# Mutating a nanobody against an SRA1/Sec31 domain

The target is the SRA1/Sec31 domain-containing protein of Allomyces macrogynus.

Target sequence: MTIPGWNDPNAAIFHAHLDDTADAAQDQVHARLAAVVDKVKAAPPAGLNTRIIADSEKRLQDVLQRLHTHALPTPLAAQIALVLDAYEAQNADETARQLQTLSTSFVDESRWIVGLRRLLAA

Starting nanobody, numbered sequentially along the chain: QVQLQESGGGLVQAGGSLRLSCAASGGTSSLGIMGWFRQAPGKEREFVAASLLSLGRRYYADSVRGRFTISRDNAKNTVYLEMNSLKPEDTAVYYCAAATGVPPEFWAASSYGFWGQGTQVTVSS

Computed backbone of the complex, before any changes:
């Protein structure tokens, strides 16, 4: 099931009122996600070889570029932030739950989500 | 199971103010969004406001923008709806809603899996 893009206008339902600028929020998510990639590359976990790390990084370039250019839909950026919140808190069960939600809610994003899942499973 | 409990409804004169509260209990903190819907008699349930529990984003329906404010406490399990400059057209049962993660169509009632029982807000002219 494909979910329509959230940027499509729906004038009957809402107008956004942001607490922060959308650009600043995506910059923060970009930096946090890039830091995960850097951390794993600098200290590869046992069981995660360099080819898998390189493939995962390659898959993540799409979402990293979209975050950098502020082109990611806000719900997607927010779901990535929930994954990162759990990961940074070292909560493996919650990380797995938020990754599953990311996959099921954003089915068109599967290629880079596979890369993220691999990096965070370490 | 996540359970939502609204409070703060009541009767108020036009131009007045009310503050609704919604406390979430009974689950892990997997919730990514909490919000408010309302339903007037004979009408469909409509989106009022939502707060993404990451990134600090808040969204409002056009009809309430500038008059209503959604906020949350530091614990992230309670949201508030401050309603100012109330109009008779705001009369409805107000429902708190929540979802795990952040649904792509967060303005749609079908995106939310958890609902409160509702609290009546009546605005007299």
């Amino acid at each position: 099931m494909t979910i329509p893009g959230w940027n499509d206008p729906n004038a009957a339902i809402f107008h956004a009122h942001l607490d922060d600028t959308a650009d600043a929020a995506q910059d923060q998510v970009h930096a946090r996600l890039a830091a995960v990639v850097d951390k794993v590359k600098a200290a590869p976990p046992a069981g995660l070889n360099t080819r898998i790390i390189a493939d995962s990084e390659k898959r993540l370039q799409d979402v990293l570029q979209r975050l950098h250019t502020h082109a990611l839909p806000t719900p997607l950026a927010a779901q990535i932030a929930l994954v990162l919140d759990a990961y940074e808190a070292q909560n493996a069960d919650e990380t797995a739950r938020q990754l599953q939600t990311l996959s099921t809610s954003f089915v068109d994003e599967s290629r880079w989500i596979v890369g993220l899942r691999r990096l965070l499973a370490a | 199971q996540v359970q939502l409990q609204e409070s703060g409804g009541g009767l108020v004169q036009a131009g007045g103010s009310l503050r609704l509260s919604c406390a979430a209990s009974g689950g892990t903190s997997s919730l990514g969004i909490m919000g408010w819907f309302r339903q007037a008699p004979g009408k469909e349930r409509e989106f009022v406001a939502a707060s993404l529990l990451s990134l600090g984003r808040r969204y409002y329906a056009d009809s309430v923008r500038g008059r209503f404010t959604i906020s949350r406490d530091n614990a992230k399990n309670t949201v508030y709806l401050e309603m100012n400059s109330l109009k008779p057209e705001d009369t409805a049962v107000y429902y708190c809603a929540a979802a795990t993660g952040v649904p792509p169509e967060f303005w749609a009632a079908s995106s939310y899996g958890f609902w409160g029982q509702g609290t009546q807000v009546t605005v007299s002219s």

All structures and outcomes described here are computed, and none rests on a binding measurement.

## Serine 29 to arginine

Problem: What happens when the binder's CDR1 takes the mutation serine 29 to arginine?

Solution: The design ranks about level with the starting nanobody, which stays the incumbent, or best design so far. Ser29 only grazes target Glu94. Arginine could pair with that acid, but merely brushes it and target Asn91.

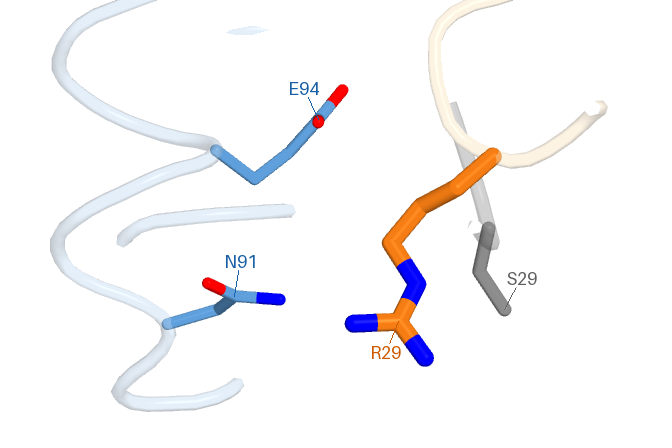
Serine 29 to arginine beside target Asn91 and Glu94, with the old side chain gray, the new one orange and target residues blue. Only one of the repeated predictions is pictured each time, with dashes for its possible hydrogen bonds; the text counts only contacts that most of the models share.

## Glutamate 105 to isoleucine

Problem: How does glutamate 105 to isoleucine, in CDR3, fare?

Solution: It underperforms in silico. Neither side chain holds a steady target contact, and binder Val102 even gains packing against target Gln79, so the contacts do not explain the loss.

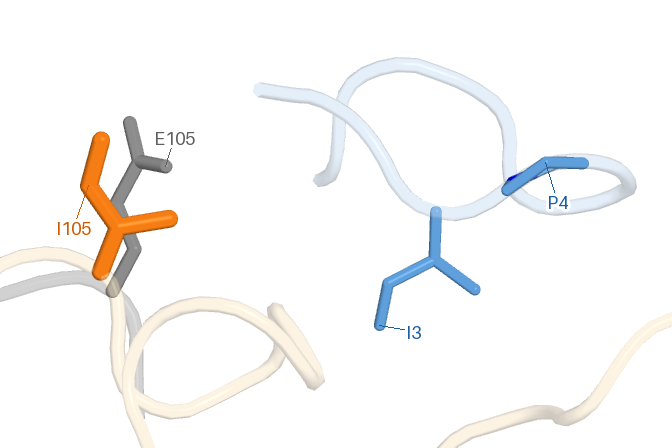
Glutamate 105 to isoleucine, with target Ile3 and Pro4.

## Valine 102 to leucine

Problem: What does valine 102 to leucine do in CDR3?

Solution: Computed binding drops sharply. Val102 rests against target Pro75 and Ala78 and makes a backbone hydrogen bond to target Gln79. With leucine, the binder cannot be placed reliably, suggesting that this helical surface has little room for a longer side chain.

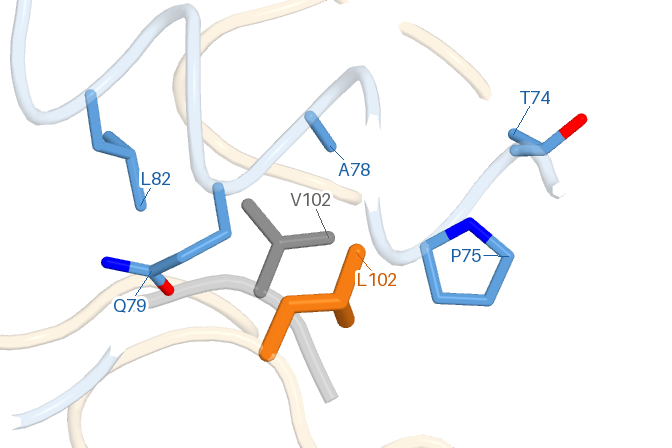
Valine 102 to leucine, with target Pro75, Ala78 and Gln79.

## Serine 29 to lysine, serine 30 to glutamate, threonine 100 to tyrosine

Problem: How do these two CDR1 mutations and one CDR3 mutation act together?

Solution: The design ranks far worse, and its pose is uncertain. In the incumbent, Ser30 hydrogen-bonds to target Glu94 and, through the backbone, Gln98, while binder Ser29 and Thr100 make only glancing contact. Glutamate might repel target Glu94, but no single mutation can be blamed.

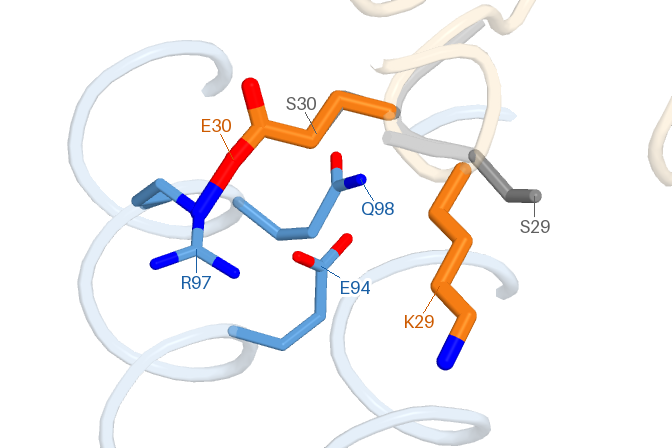
Serine 30 to glutamate and serine 29 to lysine, with target Glu94, Arg97 and Gln98.

## Glutamate 105 to tryptophan

Problem: What follows from glutamate 105 to tryptophan in CDR3?

Solution: The modelled interaction gets much weaker, with no dependable pose. Glu105 has no lasting target partner, yet both hydrophobic replacements lose ground. Perhaps the loop needs a polar residue here.

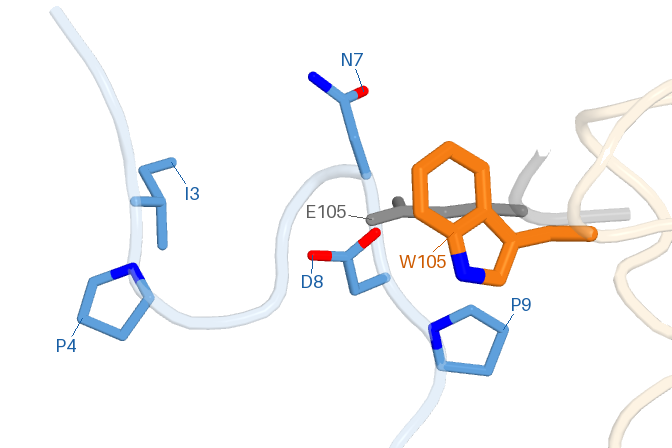
Glutamate 105 to tryptophan, with target Ile3, Pro4 and Asn7.

## Proline 103 to isoleucine

Problem: How does CDR3 respond to proline 103 to isoleucine?

Solution: The design ranks worse, and its placement is unsure. Pro103 only skims target Pro75, so its value may lie in the ring restraining the backbone between binder Val102 and Pro104, which both lie against the target.

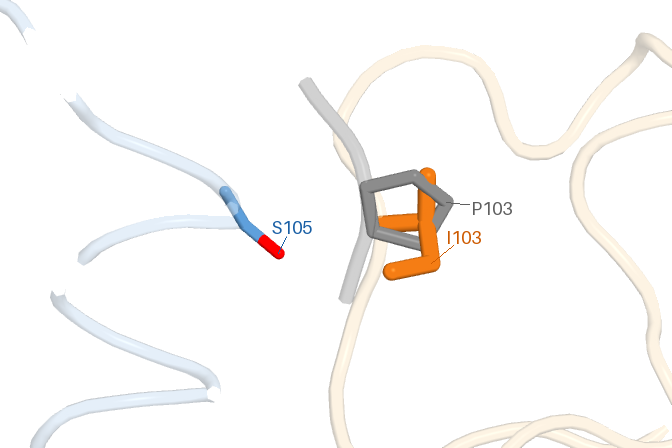
Proline 103 to isoleucine, with target Ser105.

## Serine 29 to asparagine, serine 30 to alanine, leucine 52 to isoleucine

Problem: What comes of combining these mutations in CDR1 and CDR2?

Solution: Computed binding falls steeply, and no trustworthy pose emerges. Alanine lacks the hydroxyl that Ser30 offers target Glu94. Isoleucine moves the branch point of Leu52, which lightly touches target Thr74 and Ala78. The three mutations' effects cannot be separated.

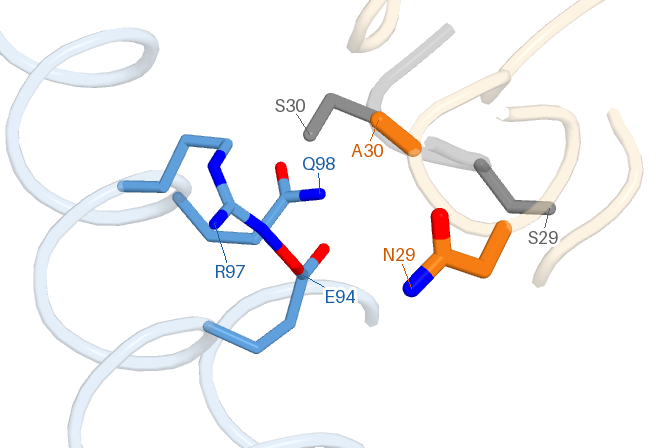
Serine 30 to alanine and serine 29 to asparagine, with target Glu94, Arg97 and Gln98.

## Serine 54 to tyrosine

Problem: Where does serine 54 to tyrosine, in CDR2, rank?

Solution: It ranks far below the incumbent. Ser54 hydrogen-bonds to the backbone of target Ala78 and sits against target Leu82. Tyrosine leaves the pose unresolved, probably because its ring cannot fit so near the helix.

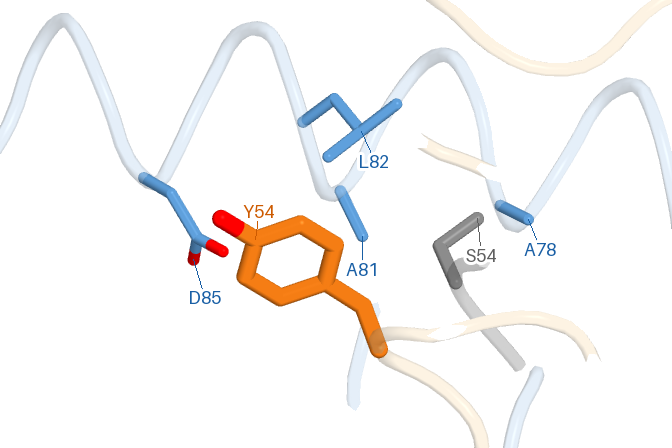
Serine 54 to tyrosine, with target Ala78, Ala81, Leu82 and Asp85.

## Glycine 56 to asparagine, arginine 57 to alanine, glycine 101 to proline

Problem: What is the joint effect of these mutations in CDR2 and CDR3?

Solution: The design badly underperforms in silico and has no reliable pose. Arg57 had lain against target Leu18, Ala22 and Thr74 and hydrogen-bonded to the backbone of target Asp20. Both glycines make only faint contact, but replacing them could strain their loops. Any of the three might be responsible.

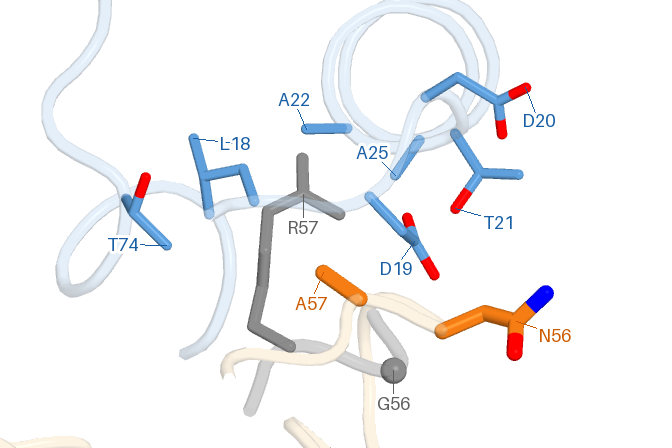
Arginine 57 to alanine and glycine 56 to asparagine, with target Leu18, Asp19, Asp20, Ala22 and Thr74.

## Tryptophan 107 to leucine

Problem: How does tryptophan 107 to leucine, in CDR3, fare?

Solution: It outperforms the starting nanobody in silico and becomes the incumbent. Trp107 leaned on target Trp6 and Phe14, whereas leucine meets target Asn7. The pose shifts, and binder Tyr59 gains packing and a hydrogen bond with target Thr74. The benefit may come from this repositioning more than from leucine's own contact.

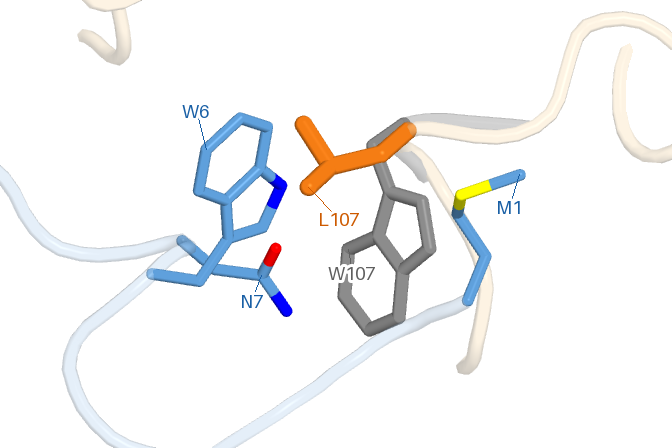
Tryptophan 107 to leucine, with the old binder laid onto the new pose near target Met1, Trp6 and Asn7.

## Glycine 56 to tyrosine

Problem: With Leu107 carried forward, what does glycine 56 to tyrosine do in CDR2?

Solution: Computed binding goes down. Neither residue steadily engages the target, but binder Tyr59 loses its hydrogen bond to target Thr74, hinting that replacing the flexible glycine disturbs the loop.

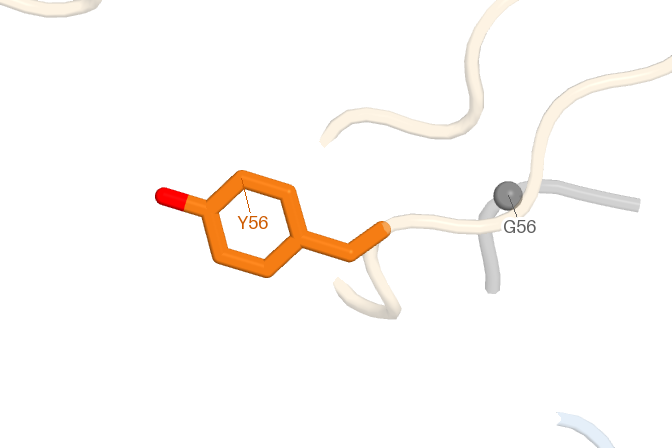
Glycine 56 to tyrosine, with no target residue close enough to draw.

## Arginine 57 to valine

Problem: What follows from arginine 57 to valine in CDR2?

Solution: The modelled interaction gets stronger, and Val57 joins Leu107 in the incumbent. In the shifted pose, Arg57 packed only against target Ala22, while valine also reaches Leu18 and Thr74. Binder Leu52 settles onto target Thr74 and Ala78, and binder Arg58 gains a backbone-to-backbone hydrogen bond with target Asp19, although binder Ser30 loses its bond to target Gln98. A compact hydrophobic side chain seems to suit this largely nonpolar patch.

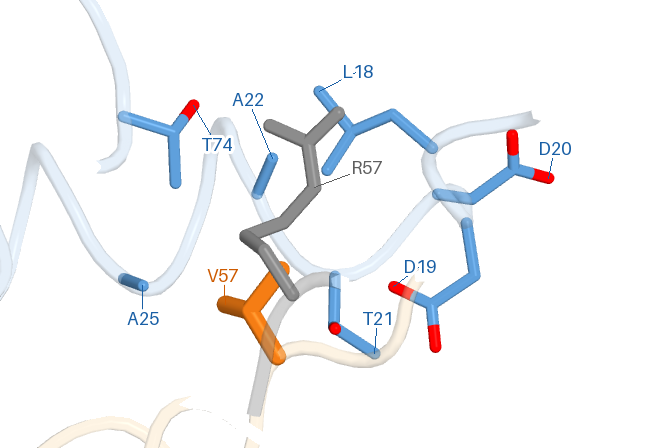
Arginine 57 to valine, with target Leu18, Ala22 and Thr74.

## Phenylalanine 106 to tryptophan

Problem: Where does phenylalanine 106 to tryptophan, in CDR3, rank?

Solution: It ranks worse than the incumbent. Tryptophan keeps the contact with target Pro75 and adds Ala16, but binder Leu52 loses its packing against target Thr74. The larger ring may gain one contact at another's expense.

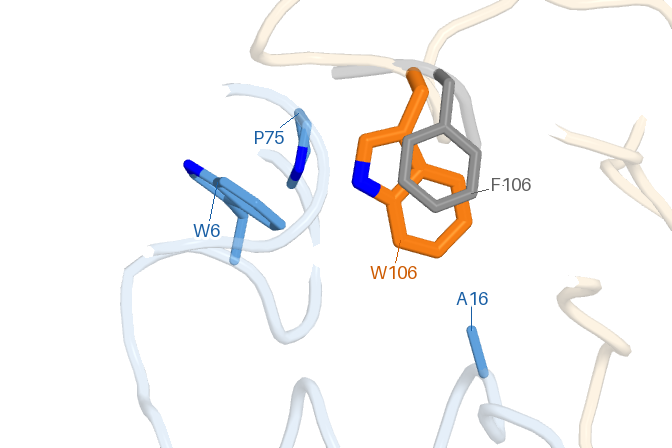
Phenylalanine 106 to tryptophan, with target Trp6, Ala16 and Pro75.

## Serine 54 to alanine, leucine 107 to tyrosine, glycine 113 to serine

Problem: What do one CDR2 mutation and two CDR3 mutations add up to?

Solution: Computed binding hardly moves, and the incumbent stays. Ala54 gives up the hydrogen bond to target Ala78 but still fits against Ala81 and Leu82. Leu107, by now against target Ala16, gives way to a tyrosine against target Ala12, and binder position 113 has no steady contact either way. Binder Ser30 regains its bond to target Gln98, and binder Val102 adds packing with target Gln79, so gains and losses may cancel.

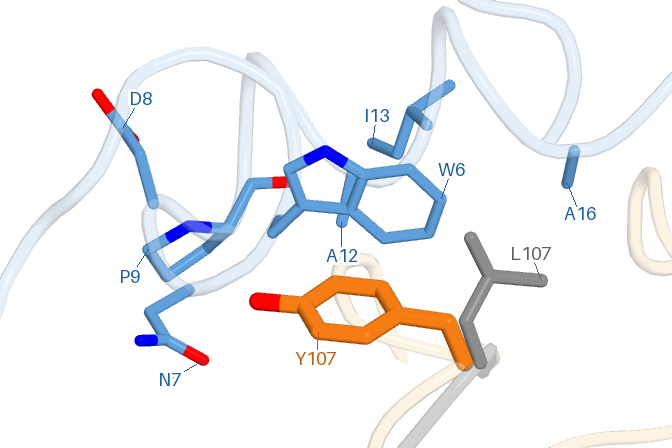
Leucine 107 to tyrosine, with target Trp6, Ala12 and Ala16.

## Serine 29 to isoleucine

Problem: How does CDR1 respond to serine 29 to isoleucine?

Solution: The ranking is essentially unchanged, so the incumbent holds. A slight touch on target Glu94 becomes one on target Arg97. Binder Ser30 loses its hydrogen bond to target Glu94, apparently at little cost.

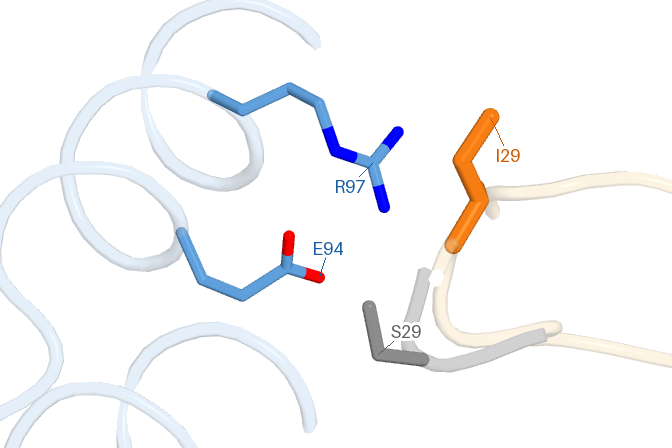
Serine 29 to isoleucine, with target Glu94 and Arg97.

## Serine 29 to isoleucine, isoleucine 33 to valine, leucine 107 to tryptophan

Problem: What comes of combining these mutations in CDR1 and CDR3?

Solution: Computed binding goes up, and all three are carried forward. Trp107 lies against target Trp6, replacing leucine's contact with Ala16, and binder Val102 gains packing with target Gln79. Ile29 again grazes target Arg97 as Ser30 loses its bond to target Glu94. Neither Ile33 nor Val33 steadily contacts the target. Ile29 alone made little difference and leucine earlier beat tryptophan, so the gain may depend on context and cannot be assigned to one mutation.

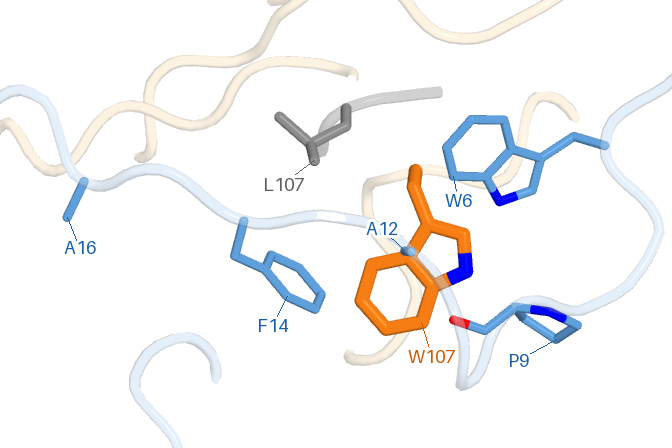
Leucine 107 to tryptophan, with target Trp6, Phe14 and Ala16.

## Alanine 108 to glutamate

Problem: What does alanine 108 to glutamate do in CDR3?

Solution: The design ranks about the same, and the incumbent remains. Neither side chain has a steady target partner, which may be why the added charge matters little.

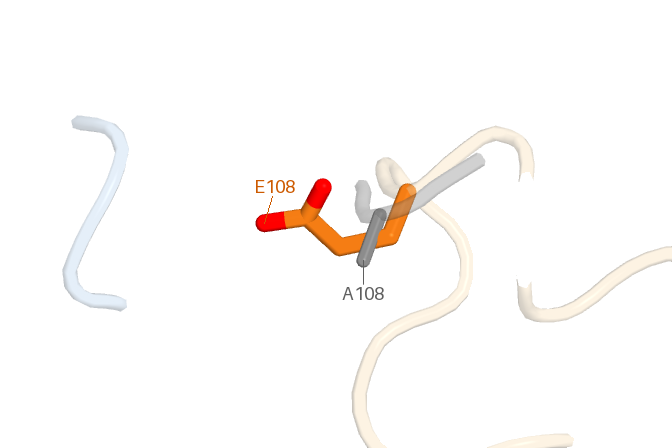
Alanine 108 to glutamate, with no target residue close enough to draw.

## What does this target want from a binder?

The best design carries serine 29 to isoleucine, isoleucine 33 to valine and arginine 57 to valine, with the original Trp107 restored. It ranks far better than the start, and its interface is predicted with confidence.

Final sequence: QVQLQESGGGLVQAGGSLRLSCAASGGTISLGVMGWFRQAPGKEREFVAASLLSLGVRYYADSVRGRFTISRDNAKNTVYLEMNSLKPEDTAVYYCAAATGVPPEFWAASSYGFWGQGTQVTVSS

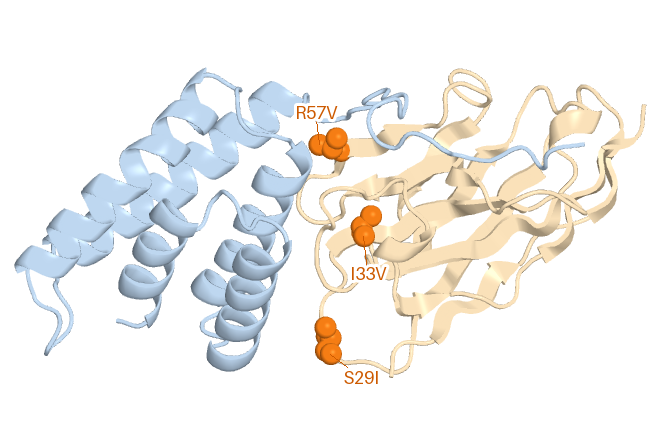
The whole final complex, with the target pale blue, the binder pale orange and side chains that differ from the start as orange spheres.

The predictions favor close, mostly hydrophobic packing by CDR2 and CDR3 along the target helix from Thr74 to Leu82. Binder Leu52, Leu55 and Val102 cover this surface, with a small residue at 54 and a compact valine at 57 bridging target Leu18 and Thr74.

Around that core, binder Phe106 meets target Pro75, binder Pro104 meets target Ser105 and Phe106, and binder Arg65 meets target His15. Binder Trp107 rests on target Trp6, though the preferred side chain at 107 appears to depend on context. Polar links include a salt bridge from binder Arg58 to target Asp19, and hydrogen bonds involving backbone from binder Ser54, Thr100 and Val102 to target Ala78, Gln98 and Gln79, respectively.

Binder positions 29 and 108 tolerate the single mutations tried. The predictions disfavor extra bulk at 54, 56, 102 and 106, isoleucine in place of Pro103, and hydrophobic replacements for Glu105.